The binder in this study covered a surface of a DUF664 domain-containing protein where helices and loops bring together aromatic, aliphatic and charged side chains. The binder itself was a 64-residue miniprotein with three helices.

Target sequence: MNEIEKSSRRSFIGKTLALTSTLALTSLAFKPSERDNTIEEGLFMIGPRKGYTPLIGTLVSMLENMTSQVKQTIRDFTVEELDYQFDENANTIGALILHITSSEKFHQIGTLENRPLNEEELKFWYPARNLSDPSSKTIKGNEIEYYLKIMDAVRKDSLAGLKEKDDTWLLSLDEFVSTSEVPINKFWRWFHACEHMSNHNGQIKFLKSRLPLNKKD

Starting binder sequence: MKPTPAQAYKLLDDFPSTPEEREEMLRLYREFLAAFRADPDSPEAKEARDRHIRNKIEVVKRSS

Here is the predicted structure of the unmutated complex.
């Protein structure tokens, strides 16, 4: 009993010194998060997120939920499945994944960087942005990891940019697409990025259920 | 004429269009891109943006 207590006290002292060094570094890094201890986060907890103002955090929670659903739908597709077209005019699953991402990219650049896409961005994103255009058929021959990497890269930049903004900015009019007859705020653009993912996730699920490979010979 | 709510939702989306309509939308977007790159705050950049947006609204109205 006493030897176990002495060992625990020595272990506690050693952990206290390591925790003191880690705690000092952690305390400096997380002082705002200690004030946010009452924020409950979770995949199905729509609301504030640590490090964001309340409405931006709520938006982030919705984006993360929708992306979790999309990733659950798409994570196991093969290249053949991603490229499947049931007729000449059908969108492929791969094109729809990149189309979802292109919408977020467009809103990201317009709202966070206050500019149009530049020429290199336009060249890359136009085929995915404009699925009715024949250039969209160039989106093929890619593994699922290609699409997931692009989704993650775009989302990383979105979150980094949103972290630097506040709720007043989010509620402000978007100067690039607003008109006096159709006022559009930045929050609506980001809400639309979220609902757009939901709409196309439904289309991807439909295509998934119709894949000829699901009826394996 | 004021767009309907359904037409306004498509303003930031892709939507059914003819090849000719897509070419014109892209041309006007590139004019806006060029004017914005030269001087983002210029009347020319604002006018180019407005031409692009007005054309897109008209295409959306026809596709509705």

One part of this surface was the target's stretch from Arg115 to Asp133, which faced the binder's second helix. Another included the target's Phe176, Val177, Val182, Trp188 and His192, against which lay the first helix, the loop after it and part of the third helix.

All structures and binding outcomes described here were computed, and none was measured. Each candidate carried one or two changes to the binder and was compared with the parent sequence, the best design up to that point.

## Candidate 1: R30P and L33A

In the second helix, Arg30 formed a salt bridge with the target's Glu119 and touched its Leu122, while Leu33 rested against its Asn118 and Glu119. With R30P and L33A, predicted affinity was far lower, and no reliable binding mode emerged. Proline removes the charge and tends to disrupt a helix, and alanine offers little packing surface, so either could have been responsible.

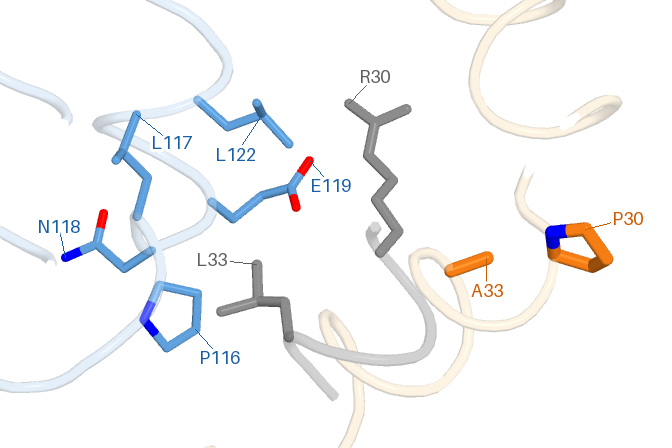
R30P and L33A near the target's Asn118, Glu119 and Leu122, with the variant overlaid on the earlier design's pose (old side chains gray, new ones orange, target residues blue). Each close-up shows one of several predicted models, with close polar atoms joined by dashes; the text follows the consensus of the predictions, so the two can differ.

## Candidate 2: Y9L and I53T

Y9L replaced a first-helix tyrosine that lay against the target's Trp188, and I53T a third-helix isoleucine that met its Val177. Computed binding went down. Leu9 still reached Trp188, but Thr53 only grazed the target, and the binder's Arg49 lost hydrogen bonds to the target backbone at Phe176 and Ser178. The smaller, more polar threonine may have loosened the third helix's hold.

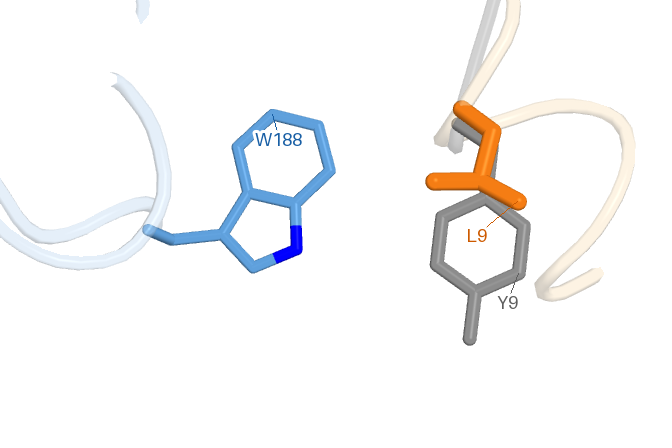
Y9L beside the target's Trp188.

## Candidate 3: R22Y and R49I

R22Y removed a second-helix arginine that hydrogen-bonded to the target's Ser132 and paired with its Asp133. R49I removed another that bonded to the target backbone at Glu175, Phe176 and Ser178. The pair was expected to reduce affinity sharply, and the complex could not be modelled with confidence. Tyrosine cannot form a salt bridge, nor can an isoleucine side chain donate hydrogen bonds, but the two losses could not be separated.

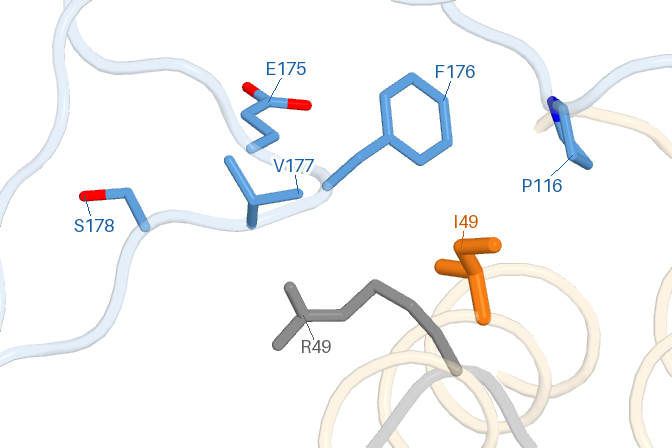
R49I beside the target's Glu175, Phe176, Val177 and Ser178.

## Candidate 4: A8G and L11V

Both A8G and L11V fell in the first helix, where Ala8 touched the target's Val182 and Leu11 had no lasting target contact. Predicted affinity was much lower, and the binder's placement became uncertain. Glycine gives up the contacting methyl group, and both new residues favor a helix less than the old ones, so the helix itself may have suffered.

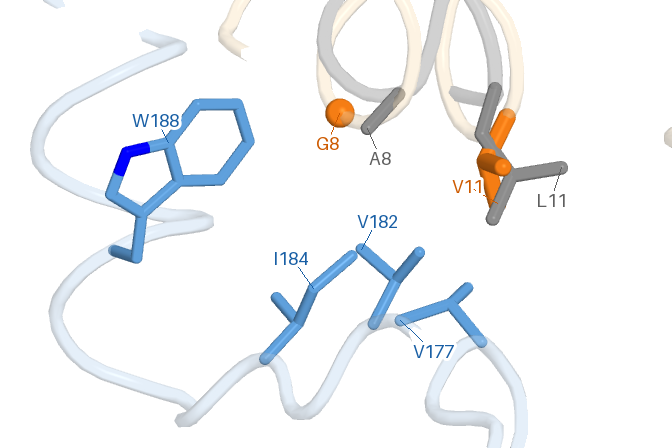
A8G and L11V near the target's Val177, Val182, Ile184 and Trp188.

## Candidate 5: R30M and F36K

R30M took away the arginine paired with the target's Glu119, while F36K replaced a second-helix ring lying against its Arg115, Pro116 and Phe176. Computed binding fell steeply, leaving no dependable model of the complex. The missing salt bridge may have mattered, as may a positive charge placed on a largely nonpolar patch beside a target arginine.

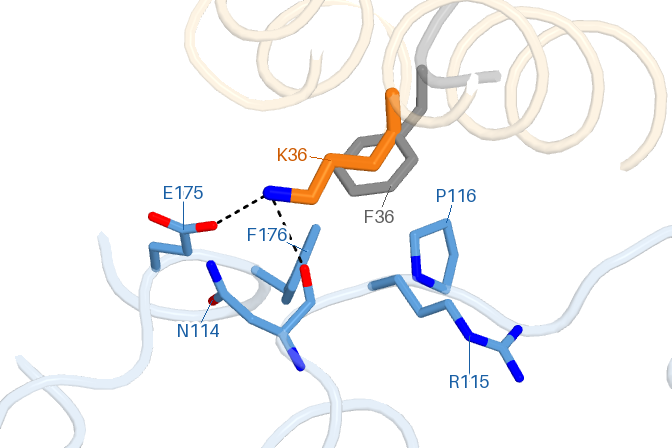
F36K beside the target's Arg115, Pro116 and Phe176.

## Candidate 6: Y9L

Here Y9L alone replaced the tyrosine against the target's Trp188. Predicted affinity was essentially unchanged. Leucine kept the contact, so an aromatic ring seemed unnecessary here. By comparison, the loss in candidate 2 probably came from I53T.

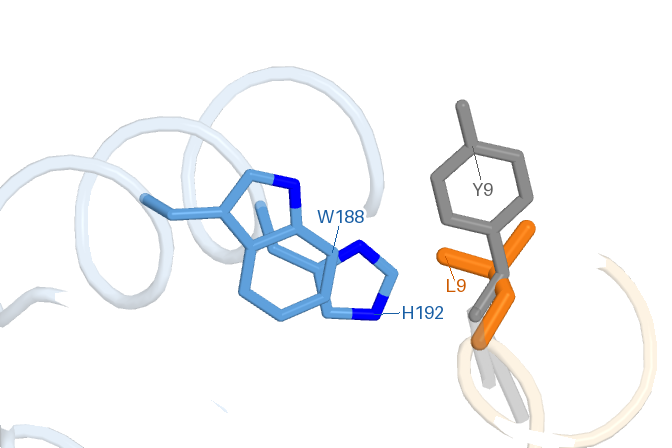
Y9L near the target's Trp188 and His192.

## Candidate 7: Y9R and Y29H

Y9R altered the same neighbor of the target's Trp188. Y29H altered a second-helix tyrosine that sat against the target's Pro116 and Leu122 and hydrogen-bonded to its Leu117 backbone. Predicted affinity was higher, and this candidate became the parent sequence.

Arg9 still lay on Trp188 and added a salt bridge to the target's Glu195. Arginine suits such a site because it can pack along a ring while carrying a charge to an acid beyond. His29 preserved the backbone hydrogen bond and packed against Leu117 and Leu122. Either change, or both, could have supplied the gain.

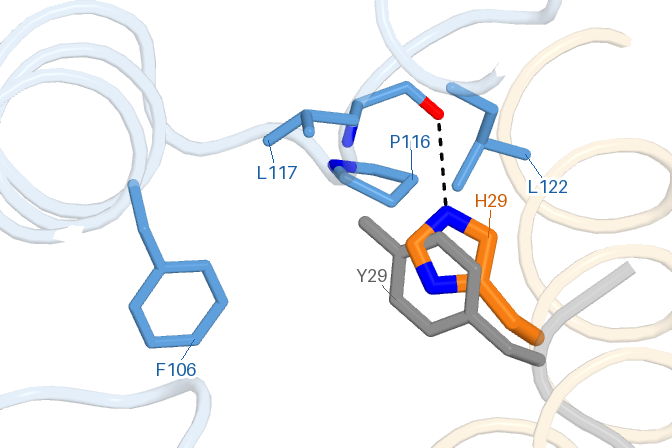
Y29H among the target's Phe106, Pro116, Leu117 and Leu122.

## Candidate 8: L12M

L12M changed a first-helix leucine nestled among the target's Phe106, His107, Val177, Trp188 and Arg189. Computed binding stayed about level, and the change was not kept. Methionine traded the Phe106 and Arg189 contacts for one with the target's His192, suggesting that this pocket accepted either nonpolar side chain.

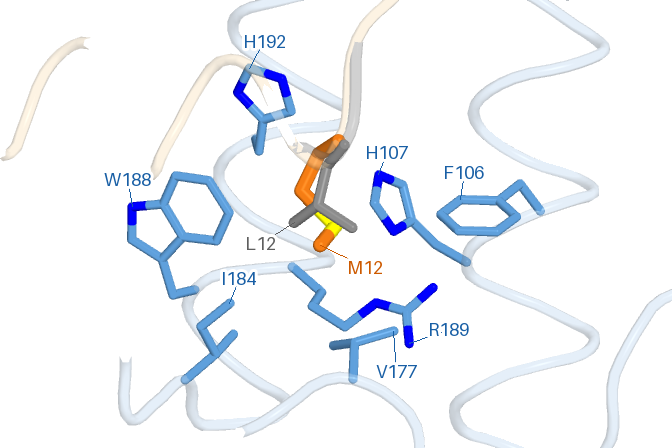
L12M among the target's Phe106, His107, Val177, Trp188, Arg189 and His192.

## Candidate 9: D14G and H29Y

Asp14, in the loop after the first helix, touched the target's His99 and Asn130 and hydrogen-bonded to its Leu131 backbone. D14G was combined with H29Y, which replaced the histidine bonded to the target's Leu117. Together they were expected to reduce affinity greatly.

Tyr29 kept that bond, but Gly14 made no stable contact, and the binder's Arg9 and Leu12 lost some of their packing. Glycine probably removed an anchor and made the loop more mobile, although the tyrosine may have contributed.

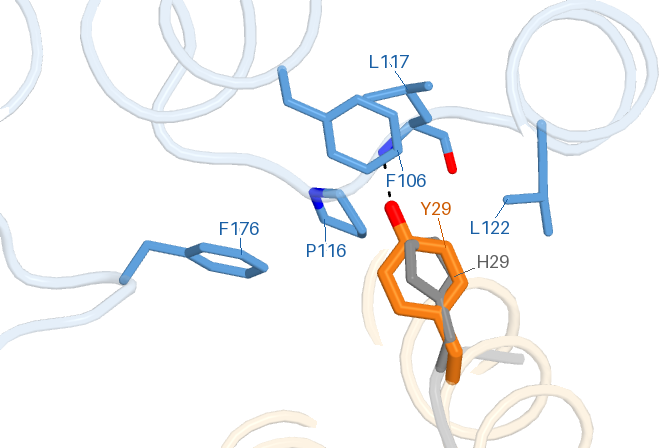
H29Y among the target's Phe106, Pro116, Leu117 and Leu122.

## Candidate 10: H29E and R30H

H29E and R30H replaced the neighbors that bonded to the target's Leu117 backbone and paired with its Glu119, respectively. Predicted affinity dropped far below that of the parent sequence, with no convincing bound arrangement. Glutamate is a poor hydrogen-bond donor and would put a charge among nonpolar groups. Histidine, shorter than arginine and mostly neutral, was unlikely to sustain the salt bridge.

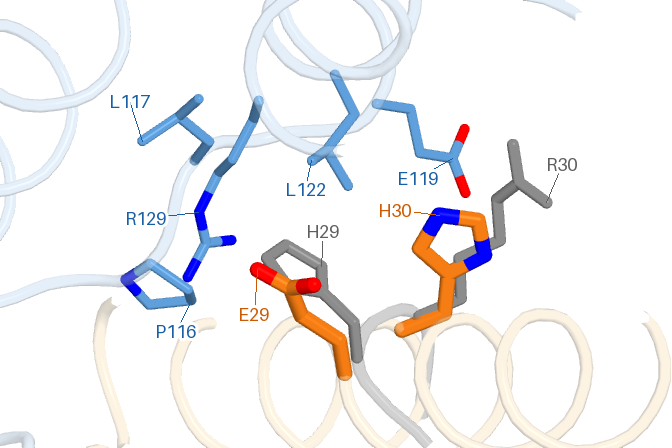
H29E and R30H near the target's Pro116, Leu117, Glu119 and Leu122.

## Candidate 11: R9F and H29Y

R9F replaced the arginine that met the target's Trp188 and Glu195, while H29Y restored tyrosine beside its Leu117. Computed binding went down. Phe9 retained the tryptophan contact without the salt bridge, and Tyr29 retained the backbone hydrogen bond. Elsewhere, the binder's Arg22 lost its bond to the target's Ser132. The result fitted a useful charge at position 9, but again did not separate the two positions.

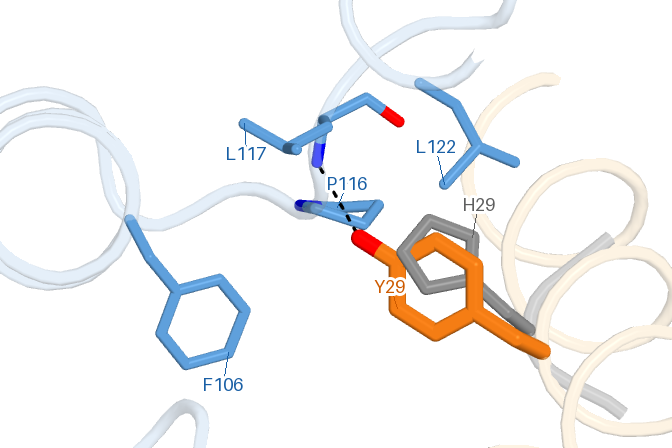
H29Y beside the target's Pro116, Leu117 and Leu122.

## Candidate 12: D13Q

D13Q changed a loop aspartate that touched and hydrogen-bonded to the target's His192. Predicted affinity was much lower, and the binder had no well-defined position. Glutamine can also form hydrogen bonds, so the site appeared to need aspartate's negative charge, its shorter reach or its effect on the loop's shape.

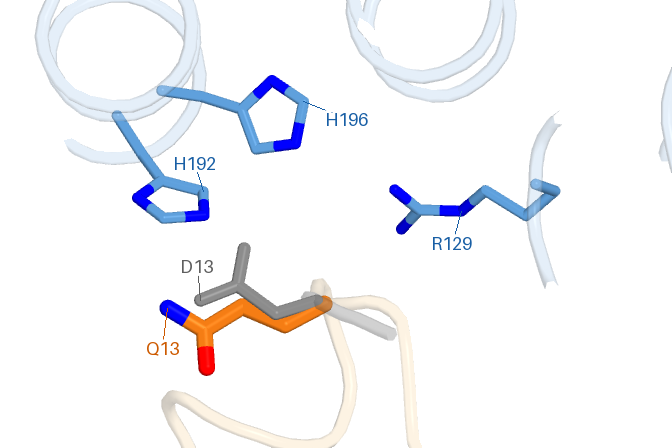
D13Q near the target's Arg129, His192 and His196.

## Candidate 13: R37E

R37E reversed the charge of a second-helix residue that made no persistent contact with the target. The change was expected to enhance affinity and was adopted into the parent sequence. Glu37 merely brushed the target's Asn118, so direct contacts did not explain the gain. A better charge balance near the target's Arg115 was one possibility.

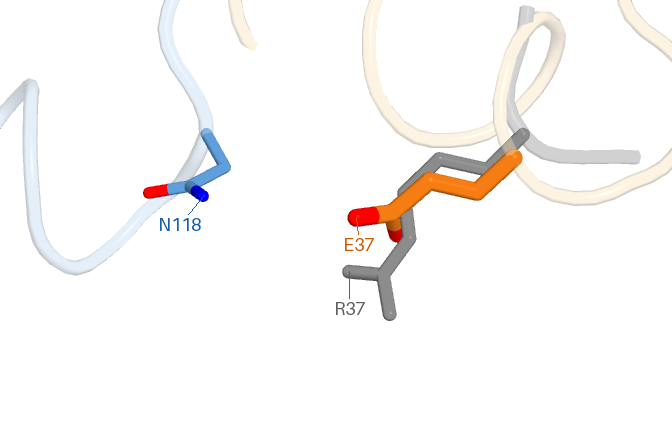
R37E beside the target's Asn118.

## Candidate 14: A8I and A45V

A8I enlarged the residue touching the target's Val182, and A45V enlarged a third-helix residue with no regular target contact. Computed binding went up, and both changes entered the parent sequence.

Ile8 reached the target's Ile184 as well as Val182, and the binder's Leu12, His29 and Arg30 gained packing. Val45 stayed clear of the target. Fuller coverage of the nonpolar patch was the likelier explanation, though an indirect effect of Val45 could not be excluded.

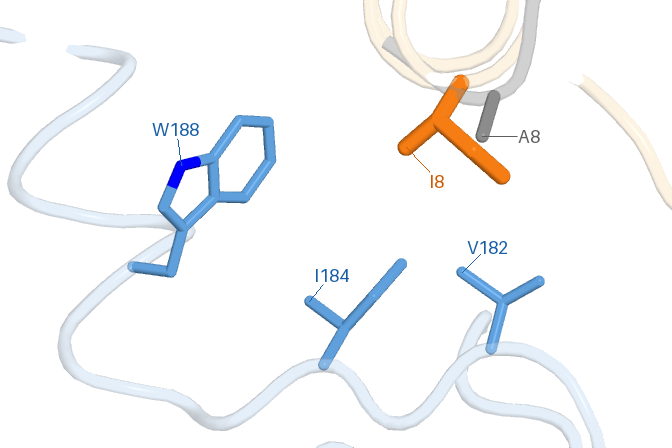
A8I beside the target's Val182, Ile184 and Trp188.

## Candidate 15: K2R and L33M

K2R changed a lysine in the binder's N-terminal loop that lay against the target's Glu181. L33M changed the leucine now resting on its Pro116 and Asn118. Predicted affinity was far lower. Arg2 scarcely reached Glu181, while Met33 kept the same partners as leucine. These modest differences did not account for so large a loss.

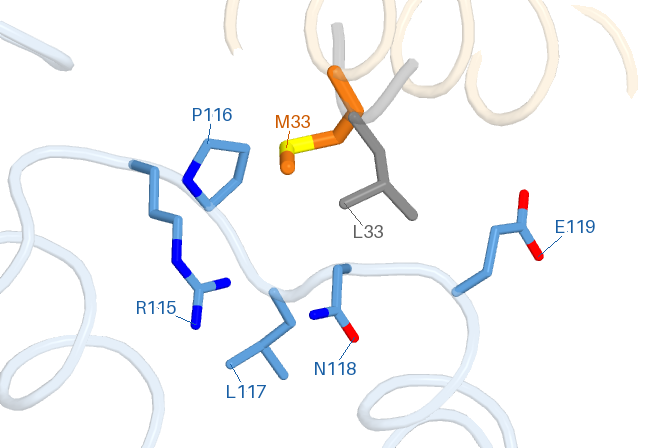
L33M beside the target's Pro116, Asn118 and Glu119.

## Candidate 16: H29W

H29W replaced the histidine that packed against the target's Pro116, Leu117 and Leu122 and bonded to the Leu117 backbone. This was expected to reduce affinity. Tryptophan kept all those contacts, but the binder's Leu12 lost touch with the target's Phe106. The bulkier ring may have shifted the neighboring interface.

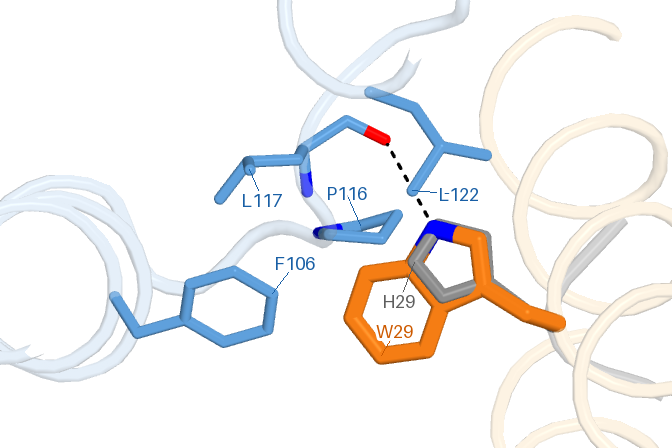
H29W among the target's Phe106, Pro116, Leu117 and Leu122.

## Candidate 17: R9I and L33M

R9I removed the arginine contacting the target's Trp188 and Glu195, and L33M again replaced the leucine on its Pro116 and Asn118. Computed binding went down. Ile9 touched Trp188 but could not pair with Glu195, while Met33 shifted from Pro116 toward the target's Glu119. Either the lost charge or the altered packing could have been the cause.

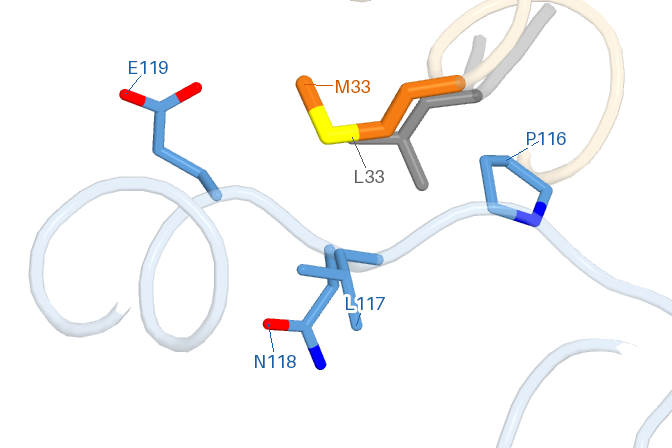
L33M near the target's Pro116, Leu117, Asn118 and Glu119.

## The resulting design

The best design overall was candidate 14, carrying A8I, Y9R, Y29H, R37E and A45V. Its predicted affinity was far higher than that of the starting binder, and its interface was modelled with confidence.

Final binder sequence: MKPTPAQIRKLLDDFPSTPEEREEMLRLHREFLAAFEADPDSPEVKEARDRHIRNKIEVVKRSS

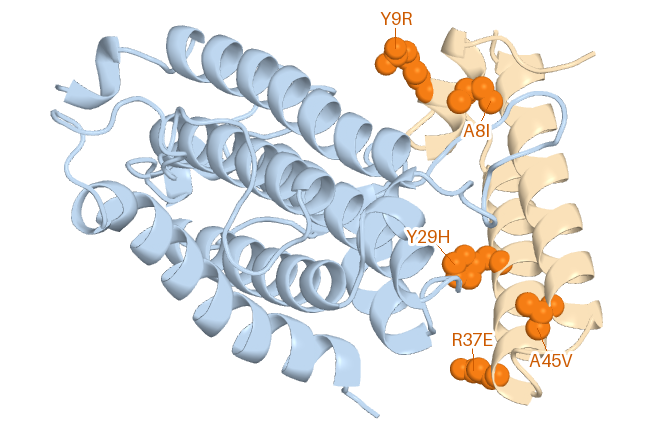
The final complex, with the target pale blue, the binder pale orange and side chains that differ from the start shown as orange spheres.

## What the target favored

Along the binder's first helix, the predictions favored isoleucine at position 8 against the target's Val182 and Ile184, and leucine or methionine at 12 in the pocket lined by its His107, Val177 and Trp188. Position 9 could pack on Trp188 with varied side chains, but only arginine among those tried also paired with Glu195. In the following loop, the preferred designs kept aspartate at 13 for the target's His192 and at 14 for its Leu131 backbone.

In the second helix, the predictions favored a compact hydrogen-bonding ring at 29, facing the target's Leu117, and glutamate over arginine at 37. The preferred designs also retained arginines at 22 and 30 for the target's Asp133 and Glu119, leucine at 33 and phenylalanine at 36 near its Arg115 and Pro116, and Arg49 and Ile53 in the third helix. Much of this evidence came from paired changes, leaving individual contributions uncertain.

The clearest things to avoid were glutamine at 13, tryptophan at 29 and, by comparison between candidates, threonine at 53. More tentatively, the predictions disfavored glycine or proline at contact positions, methionine at 33, and removing charges that had partners on the target.